# Designing a minibinder for an antibiotic biosynthesis monooxygenase

This site posed a problem in mixed chemistry. The target, an antibiotic biosynthesis monooxygenase from Pseudomonadota, presented a greasy N-terminal strand with backbone groups to satisfy, beside a helix that interleaved charged and hydrophobic side chains. A 70-residue minibinder had to suit both. All structures and binding effects here were predicted by a model, not measured.

Target sequence: MFKPLIAAVTLALAGGARAQPVVLINPFEVSPGQEEVALRAWEQSAEFLAKQPGYRSTRLHRALLSNARFTFINVAEWDSMEAFEMATRAMQGERREPPPEGVKSNPALYQVIRN

Starting binder: MLGRIDIYEDGDLVAVRNFELTPEGTVDIYALPGPSAEEKRIRRFAARVLSRLFPGYDVRFIELDWGLAQ

Predicted starting complex, target first:
């Protein structure tokens, strides 16, 4: 039985079919004692990304209770998925150290569907 | 110039990839690292479609690690 793939291709005039804002939500699993290392790495990335086209905001949250699975959760807003990806590409082109040991990120992009 | 390729299987959207036509004559397709068998299938299809749509451009994949982003 055939299961062919079908493509729709669109080209951006001023952000393609009306660029939609996206929210990056990145929960961090942090090993005990690695909190300051995680924060320093995050601050370096945040400083770079805050200067990129399409950046809106970022808010890093700390868990209130010590048994939470995610020590930190970052919530960042971007003008579009395209802006976020271009900013990420620009940051990867910069020399960066490996991710800190004991810090695992779980990033994904979301859209607001309820207010 | 920026573009997007939406890929469907049986009417279901199974992949979305942003791409850029560069002044150097490439189609840079943004992709996540760590290619599974399904990702390899998607990449081959995307490359085939975009190389036919933009003859004279070389297709390449730009792997993005979103964990580095924040």
């Amino acid at each position: 039985m055939f299961k062919p793939l079908i493509a729709a291709v669109t080209l951006a005039l001023a952000g393609g079919a009306r660029a939609q804002p996206v929210v990056l939500i990145n929960p961090f699993e942090v090993s005990p004692g690695q909190e300051e290392v995680a924060l320093r790495a995050w601050e370096q990335s945040a400083e770079f990304l805050a200067k990129q086209p399409g950046y809106r905001s970022t808010r890093l949250h700390r868990a209130l209770l010590s048994n939470a699975r995610f020590t930190f959760i970052n919530v960042a807003e971007w003008d579009s998925m395209e802006a976020f990806e271009m900013a990420t590409r620009a940051m990867q082109g910069e020399r960066r150290e490996p991710p800190p040991e004991g810090v695992k990120s779980n990033p994904a992009l979301y859209q607001v569907i309820r207010n | 110039m920026l573009g997007r390729i939406d890929i469907y299987e049986d009417g279901d959207l199974v992949a979305v990839r942003n791409f850029e036509l560069t002044p150097e004559g490439t189609v840079d397709i943004y992709a996540l690292p760590g290619p599974s068998a399904e990702e390899k299938r998607i990449r081959r299809f995307a490359a085939r479609v975009l190389s036919r749509l933009f003859p004279g451009y070389d297709v390449r994949f730009i792997e993005l690690d979103w964990g580095l982003a924040q």

The starting binder paired its first strand with the target's N-terminal strand, laid its sheet against the helix, and extended its tail across the neighbouring surface. Each candidate was made from the current lead and compared with it.

## 1. Position 53

The replacement p.Leu53Trp was predicted to be neutral, and the starting design remained the current lead. Both side chains reached from the binder's helix to target Val9, so the larger ring found no new partner.

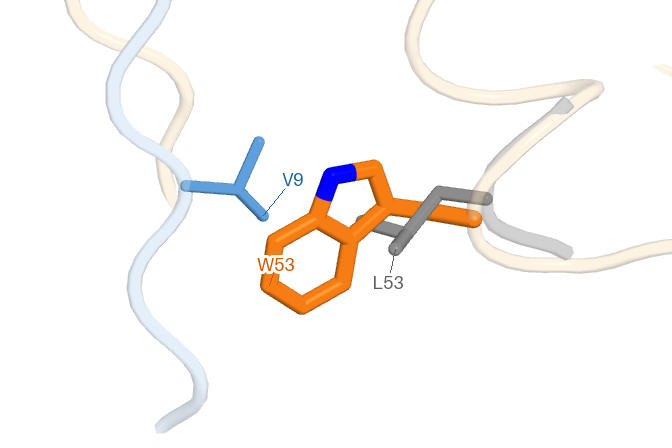
The p.Leu53Trp site beside target Val9, with the old side chain gray, the new one orange and target residues blue. The close-ups each come from a single predicted structure, whose polar contacts are dashed; some don't hold up in repeat predictions, and the text doesn't count them.

## 2. Positions 18 and 66

With p.Asn18Thr/p.Trp66Tyr, the modelled interface improved, giving a new lead. Binder Thr18, on the second strand, preserved the contact with target Glu82 and the hydrogen bond to Glu85. In the tail, Tyr66 gave up target Met81 and Ala108 but still lay against Phe84, Pro107 and Leu109, and added a hydrogen bond to Glu85. A phenol plausibly suited this boundary between grease and charge, although neither replacement was tested alone.

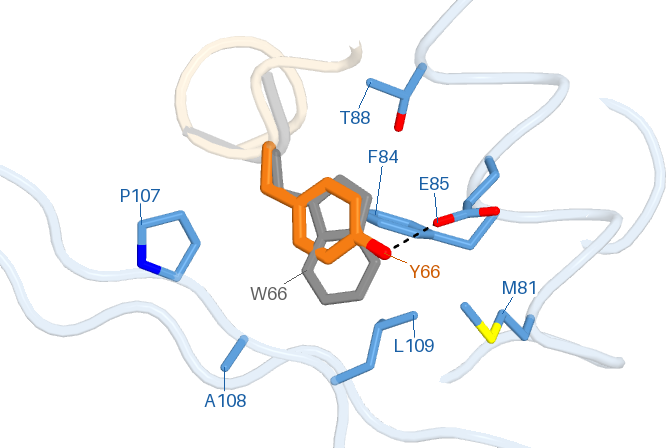
The p.Trp66Tyr site among target Phe84, Glu85, Pro107 and Leu109.

## 3. Positions 3, 9 and 68

Predicted binding was sharply reduced by p.Gly3Glu/p.Glu9Arg/p.Leu68Gln. Binder Glu3 and Arg9 found hydrogen bonds to the target backbone, while Gln68 made only glancing contacts. However, binder Leu2 lost its backbone pairing with target Ala12, and Met1 left target Leu11. Fraying of the paired strands may have outweighed the gains.

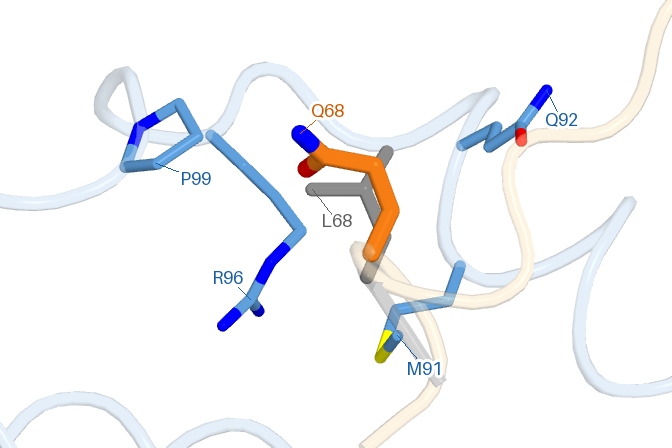
The p.Leu68Gln site near target Met91, Gln92, Arg96 and Pro99.

## 4. Positions 50, 60 and 63

The combination p.Leu50Ala/p.Arg60Glu/p.Glu63Tyr left predicted binding unchanged and was not kept. Shortening binder Leu50 lost its contact with target Val9, while Glu60 removed a positive charge near target Arg89; these effects may have cancelled. Binder Tyr63 retained the hydrogen bond to target Gln92, which needed only its backbone.

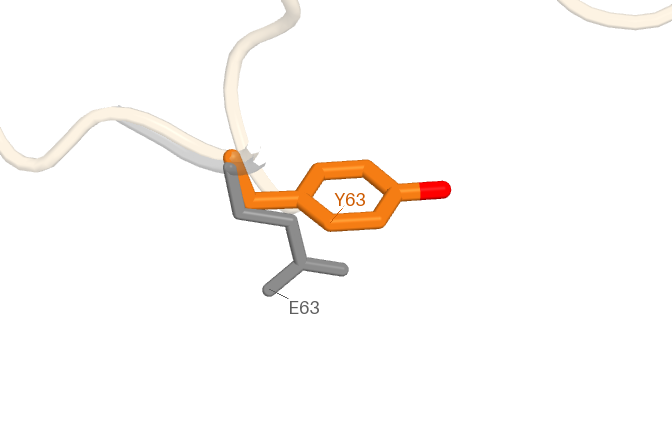
The p.Glu63Tyr site, with no target residue close enough to draw.

## 5. Positions 62 and 69

The pair p.Ile62Gln/p.Ala69Phe was expected to hurt. In the tail, Phe69 reached target Phe28, Ala41, Trp42 and Val103, far more than alanine had. On the fourth strand, though, Gln62 only grazed target Arg89, against which isoleucine had rested. That loss, or the cost of accommodating the ring, could have been responsible.

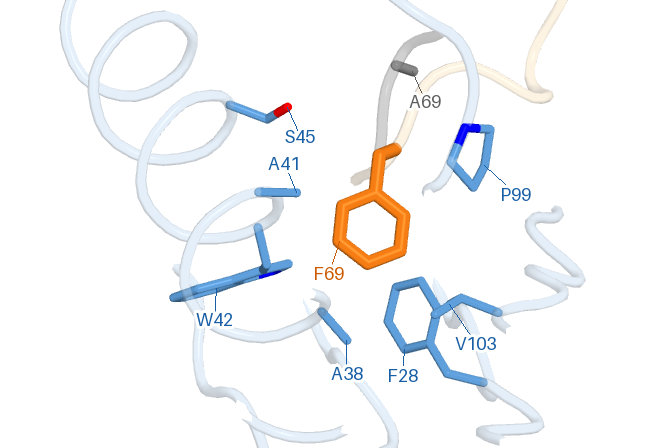
The p.Ala69Phe site by target Phe28, Ala41, Trp42 and Val103, with the old binder superposed on the new pose.

## 6. Positions 18 and 20

The modelled interface deteriorated badly with p.Thr18Val/p.Glu20Lys. Binder Val18 could not hydrogen-bond to target Glu85 and touched Met81 instead. Lys20 turned a salt bridge with target Arg89 into a like-charge encounter, the likelier source of a large penalty.

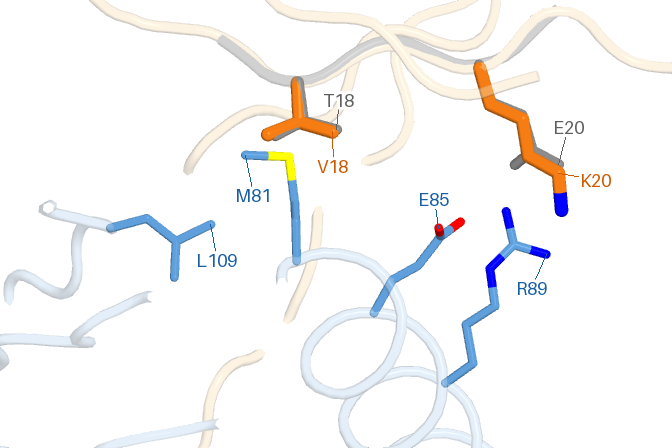
The p.Thr18Val/p.Glu20Lys sites near target Met81, Glu85 and Arg89, with the old binder superposed on the new pose.

## 7. Position 66

The replacement p.Tyr66Lys was predicted to be strongly deleterious. Lysine merely brushed target Pro107, abandoning Phe84, Leu109 and the hydrogen bond to Glu85. A flexible cation evidently could not substitute for a broad ring, even with an acid nearby.

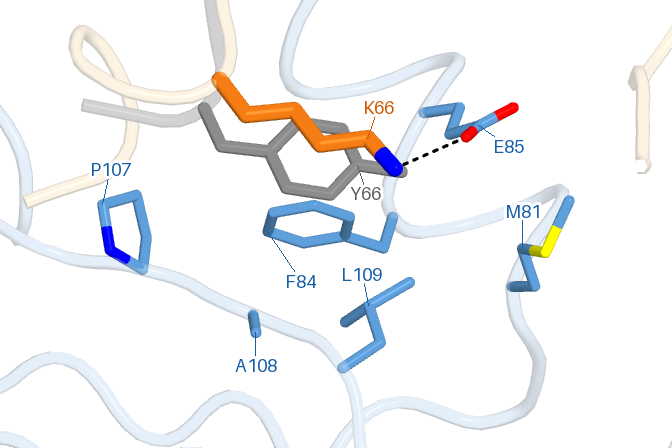
The p.Tyr66Lys site facing target Phe84, Glu85, Pro107 and Leu109.

## 8. Position 18

On its own, p.Thr18Val was predicted to be neutral, so the current lead kept threonine. Valine lay against target Met81 and Glu82 without bonding to Glu85. That bond therefore seemed dispensable, implicating Lys20, alone or in combination, in the result for candidate 6.

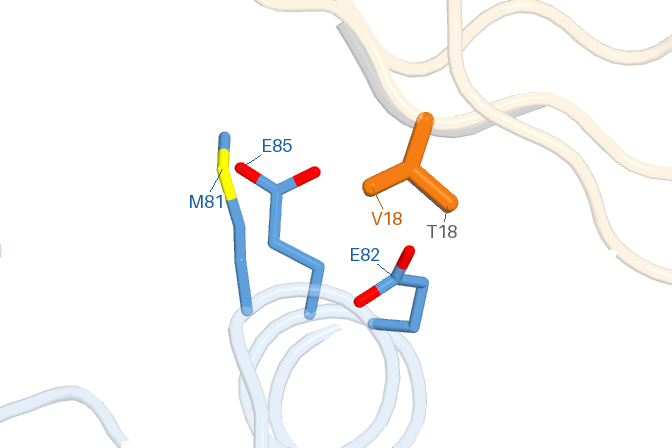
The p.Thr18Val site beside target Met81, Glu82 and Glu85.

## 9. Positions 1, 2 and 63

Predicted binding fell steeply with p.Met1Ala/p.Leu2Gln/p.Glu63Leu. Backbone hydrogen bonds survived at binder positions 2 and 63, but Ala1 no longer reached target Leu11 and Gln2 lost target Met86. Binder Ile62 also left target Arg89. Strand pairing apparently needed hydrophobic support, though no single replacement could be blamed.

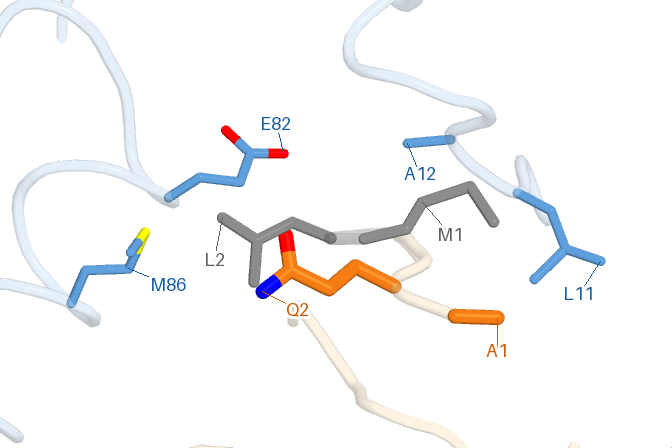
The p.Met1Ala/p.Leu2Gln sites near target Leu11, Ala12, Glu82 and Met86.

## 10. Position 45

For p.Phe45Leu, predicted binding was unchanged, and the current lead stood. From the binder's helix, phenylalanine had covered target Leu5, Ile6 and Ala7. Leucine touched only Leu5, suggesting that the wider coverage was not essential.

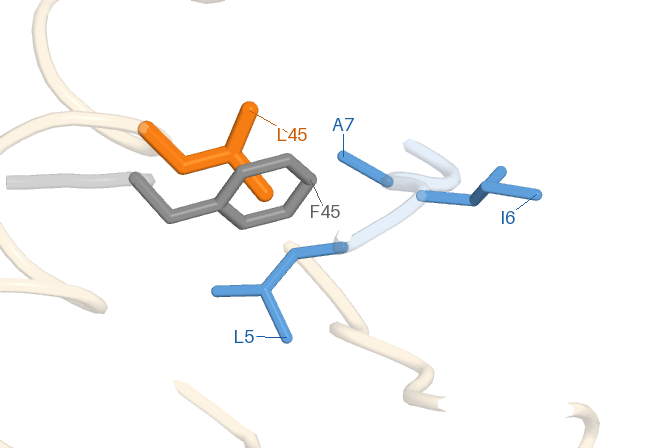
The p.Phe45Leu site against target Leu5, Ile6 and Ala7.

## 11. Positions 8, 45 and 63

The combination p.Tyr8Met/p.Phe45Ala/p.Glu63Thr was predicted to be deleterious. Binder Met8 and Thr63 kept their backbone bonds to target Ile6 and Gln92, and Ala45, like leucine before it, touched only target Leu5. These contacts did not explain the difference; alanine may simply have left too much empty space.

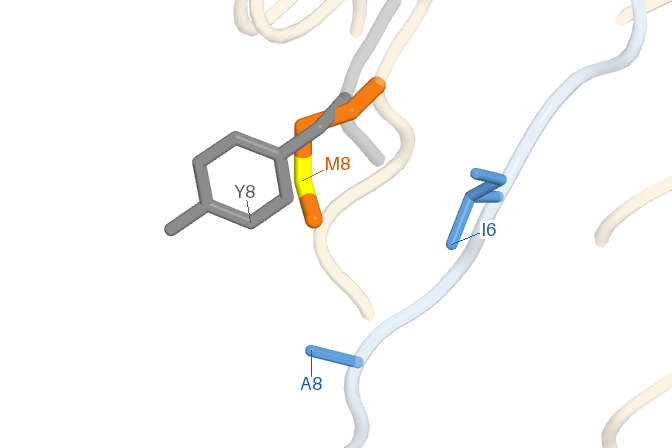
The p.Tyr8Met site alongside target Ile6 and Ala8.

## 12. Position 37

The replacement p.Ala37Pro was expected neither to help nor to hurt, and was set aside. Neither residue engaged the target from this position at the start of the binder's helix, where proline is often tolerated.

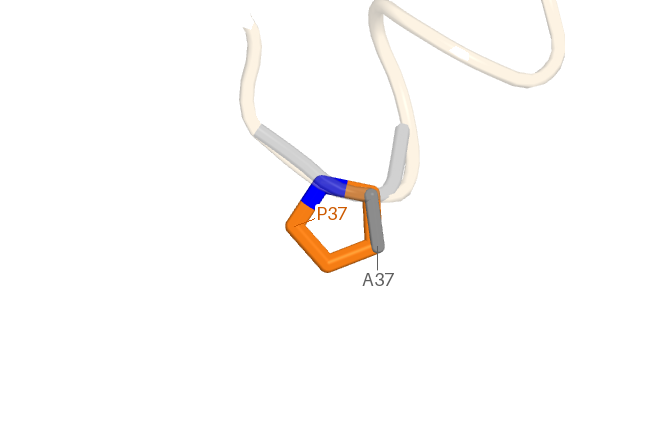
The p.Ala37Pro site, with no target residue near enough to show.

## 13. Position 5

Predicted binding stayed level with p.Ile5Leu, which was not carried forward. On the first strand, leucine kept target Ala7 but lost Val9, as did binder Leu50. This hydrophobic seam appeared to tolerate modest repacking.

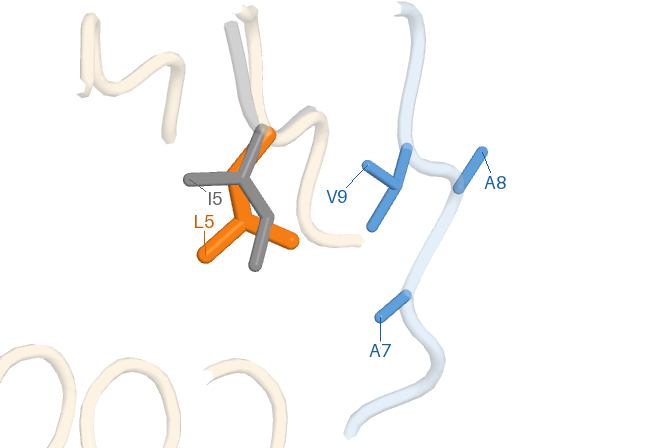
The p.Ile5Leu site opposite target Ala7, Ala8 and Val9.

## 14. Position 68

The replacement p.Leu68Phe was predicted to be beneficial, and this candidate became the current lead. Leucine had held no lasting contact. Phenylalanine settled against target Ala41, Pro98, Pro99, Pro100 and Val103, while its backbone hydrogen-bonded to target Asn26 and Ser105. Proline rings make good partners for aromatic faces, and this packing probably anchored the tail.

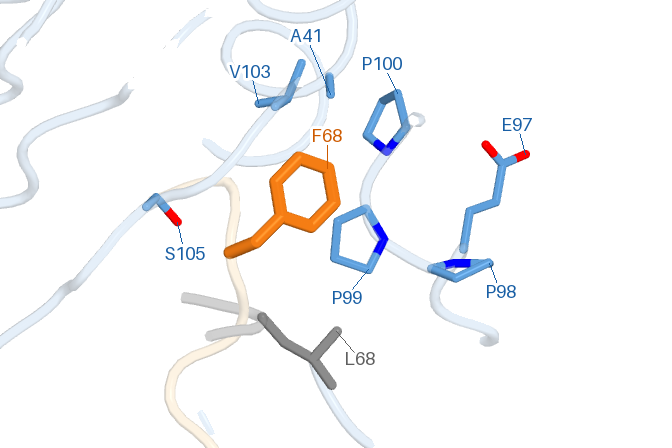
The p.Leu68Phe site among target Ala41, Pro98, Pro99, Pro100 and Val103, with the old binder superposed on the new pose.

## 15. Position 70

At the binder's C-terminus, p.Gln70Asn was predicted to be neutral and was not adopted. The shorter amide kept target Leu24 and Phe84 but lost Leu49, Met91 and the hydrogen bond to Thr88. Backbone-mediated bonding shifted from target Trp42 and Asn74 to Asn26, apparently an even trade.

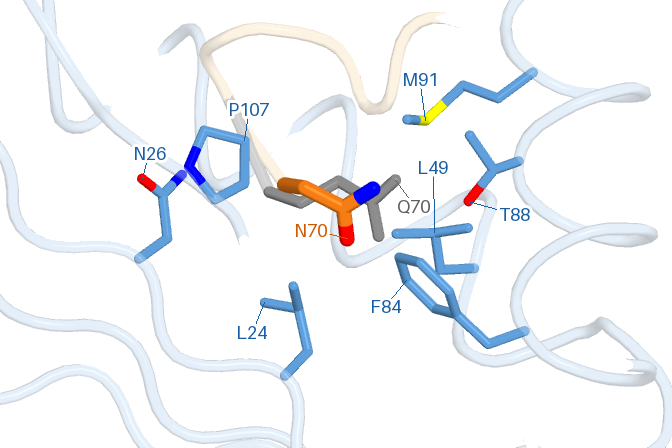
The p.Gln70Asn site near target Leu24, Asn26, Phe84 and Thr88.

## 16. Positions 16, 32 and 70

The modelled interface improved with p.Val16Ala/p.Leu32Arg/p.Gln70Asn, and all three replacements entered the current lead. Binder Ala16 still touched target Met81, and Asn70 this time retained the bond to target Thr88. Arg32 formed a salt bridge to target Glu85 from a loop where leucine had been idle. Since Asn70 alone had been neutral, the bridge was the most plausible explanation, though it was never isolated.

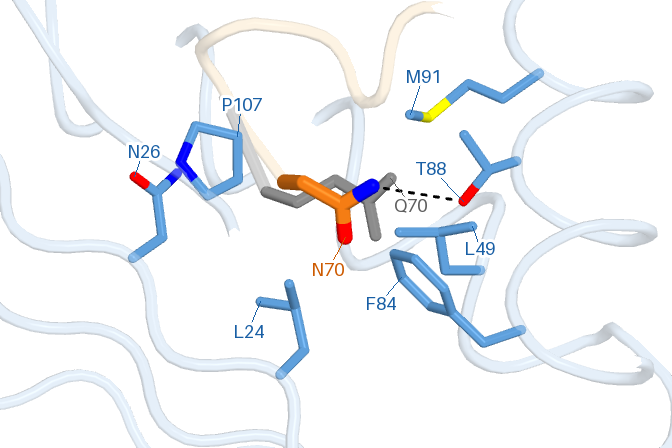
The p.Gln70Asn site in this combination, with target Leu24, Asn26, Phe84 and Thr88.

## 17. Positions 30 and 68

The pair p.Tyr30Pro/p.Phe68Asn was expected to hurt severely. Asn68 lost the proline-rich patch and the backbone bonds that phenylalanine had made. Pro30, a poor fit for a strand, kept target Glu85 but lost Met86 and Arg89, and binder Asp28 lost its salt bridge to Arg89. Either replacement could have done substantial damage.

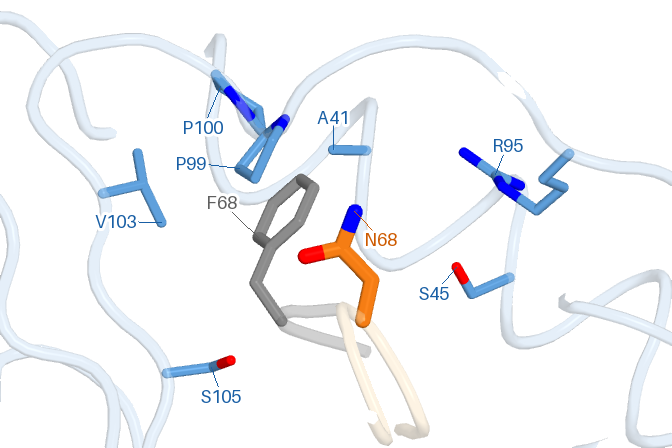
The p.Phe68Asn site near target Ala41, Pro99, Pro100 and Val103.

## 18. Positions 4, 8 and 64

Predicted binding was reduced by p.Arg4Ile/p.Tyr8Phe/p.Leu64Phe, so the current lead was retained. Strand pairing held at binder positions 4 and 8, but Ile4 exchanged target Met81 and Glu82 for Ala17 and Arg18. Binder Phe64 lost leucine's contact with target Arg89, and the bridge from binder Asp28 disappeared too. A looser grip on the target helix may have outweighed a new salt bridge between binder Asp6 and target Arg18.

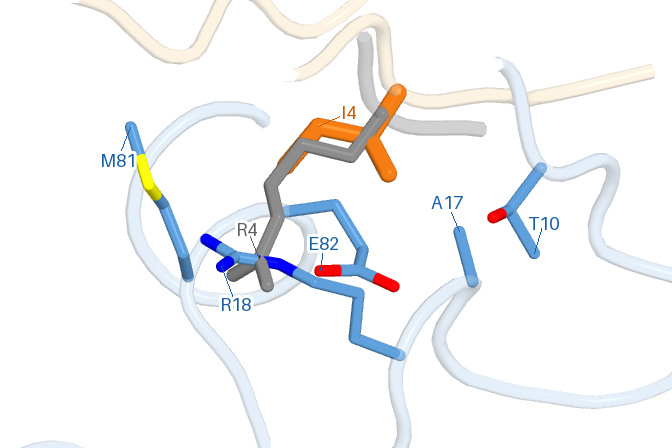
The p.Arg4Ile site with target Thr10, Ala17, Arg18, Met81 and Glu82.

## The final design and what the target favored

Candidate 16 was the best overall, carrying p.Val16Ala/p.Asn18Thr/p.Leu32Arg/p.Trp66Tyr/p.Leu68Phe/p.Gln70Asn. Its interface was confidently modelled, and its predicted binding was greatly improved over the start.

Final binder: MLGRIDIYEDGDLVAARTFELTPEGTVDIYARPGPSAEEKRIRRFAARVLSRLFPGYDVRFIELDYGFAN

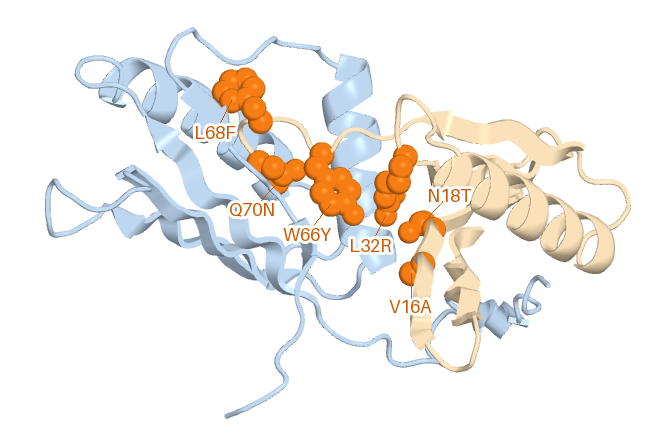
The final complex, with the target pale blue, the binder pale orange and side chains that differ from the start as orange spheres.

Along the target's N-terminal strand, the predictions favored unbroken backbone pairing through binder positions 2, 4, 6 and 8, supported by hydrophobic residues at 1 and 2. Positions 5, 45 and 53 accepted other sizeable hydrophobes without gain.

At the target helix, they favored complementary charges: binder Glu20 and Asp28 for target Arg89, and probably binder Arg32 for target Glu85. Binder Tyr30, Ile62 and Leu64 supplied the surrounding packing. In the tail, the clearest preferences were aromatic, with Tyr66 bridging the target's Phe84 and Glu85, and Phe68 lying on its prolines.

The predictions argued most directly against lysine at binder position 66. On evidence from combined replacements, they also disfavored a positive charge at 20, proline at 30, polar side chains at 2, 62 or 68, and alanine at 1 or 45.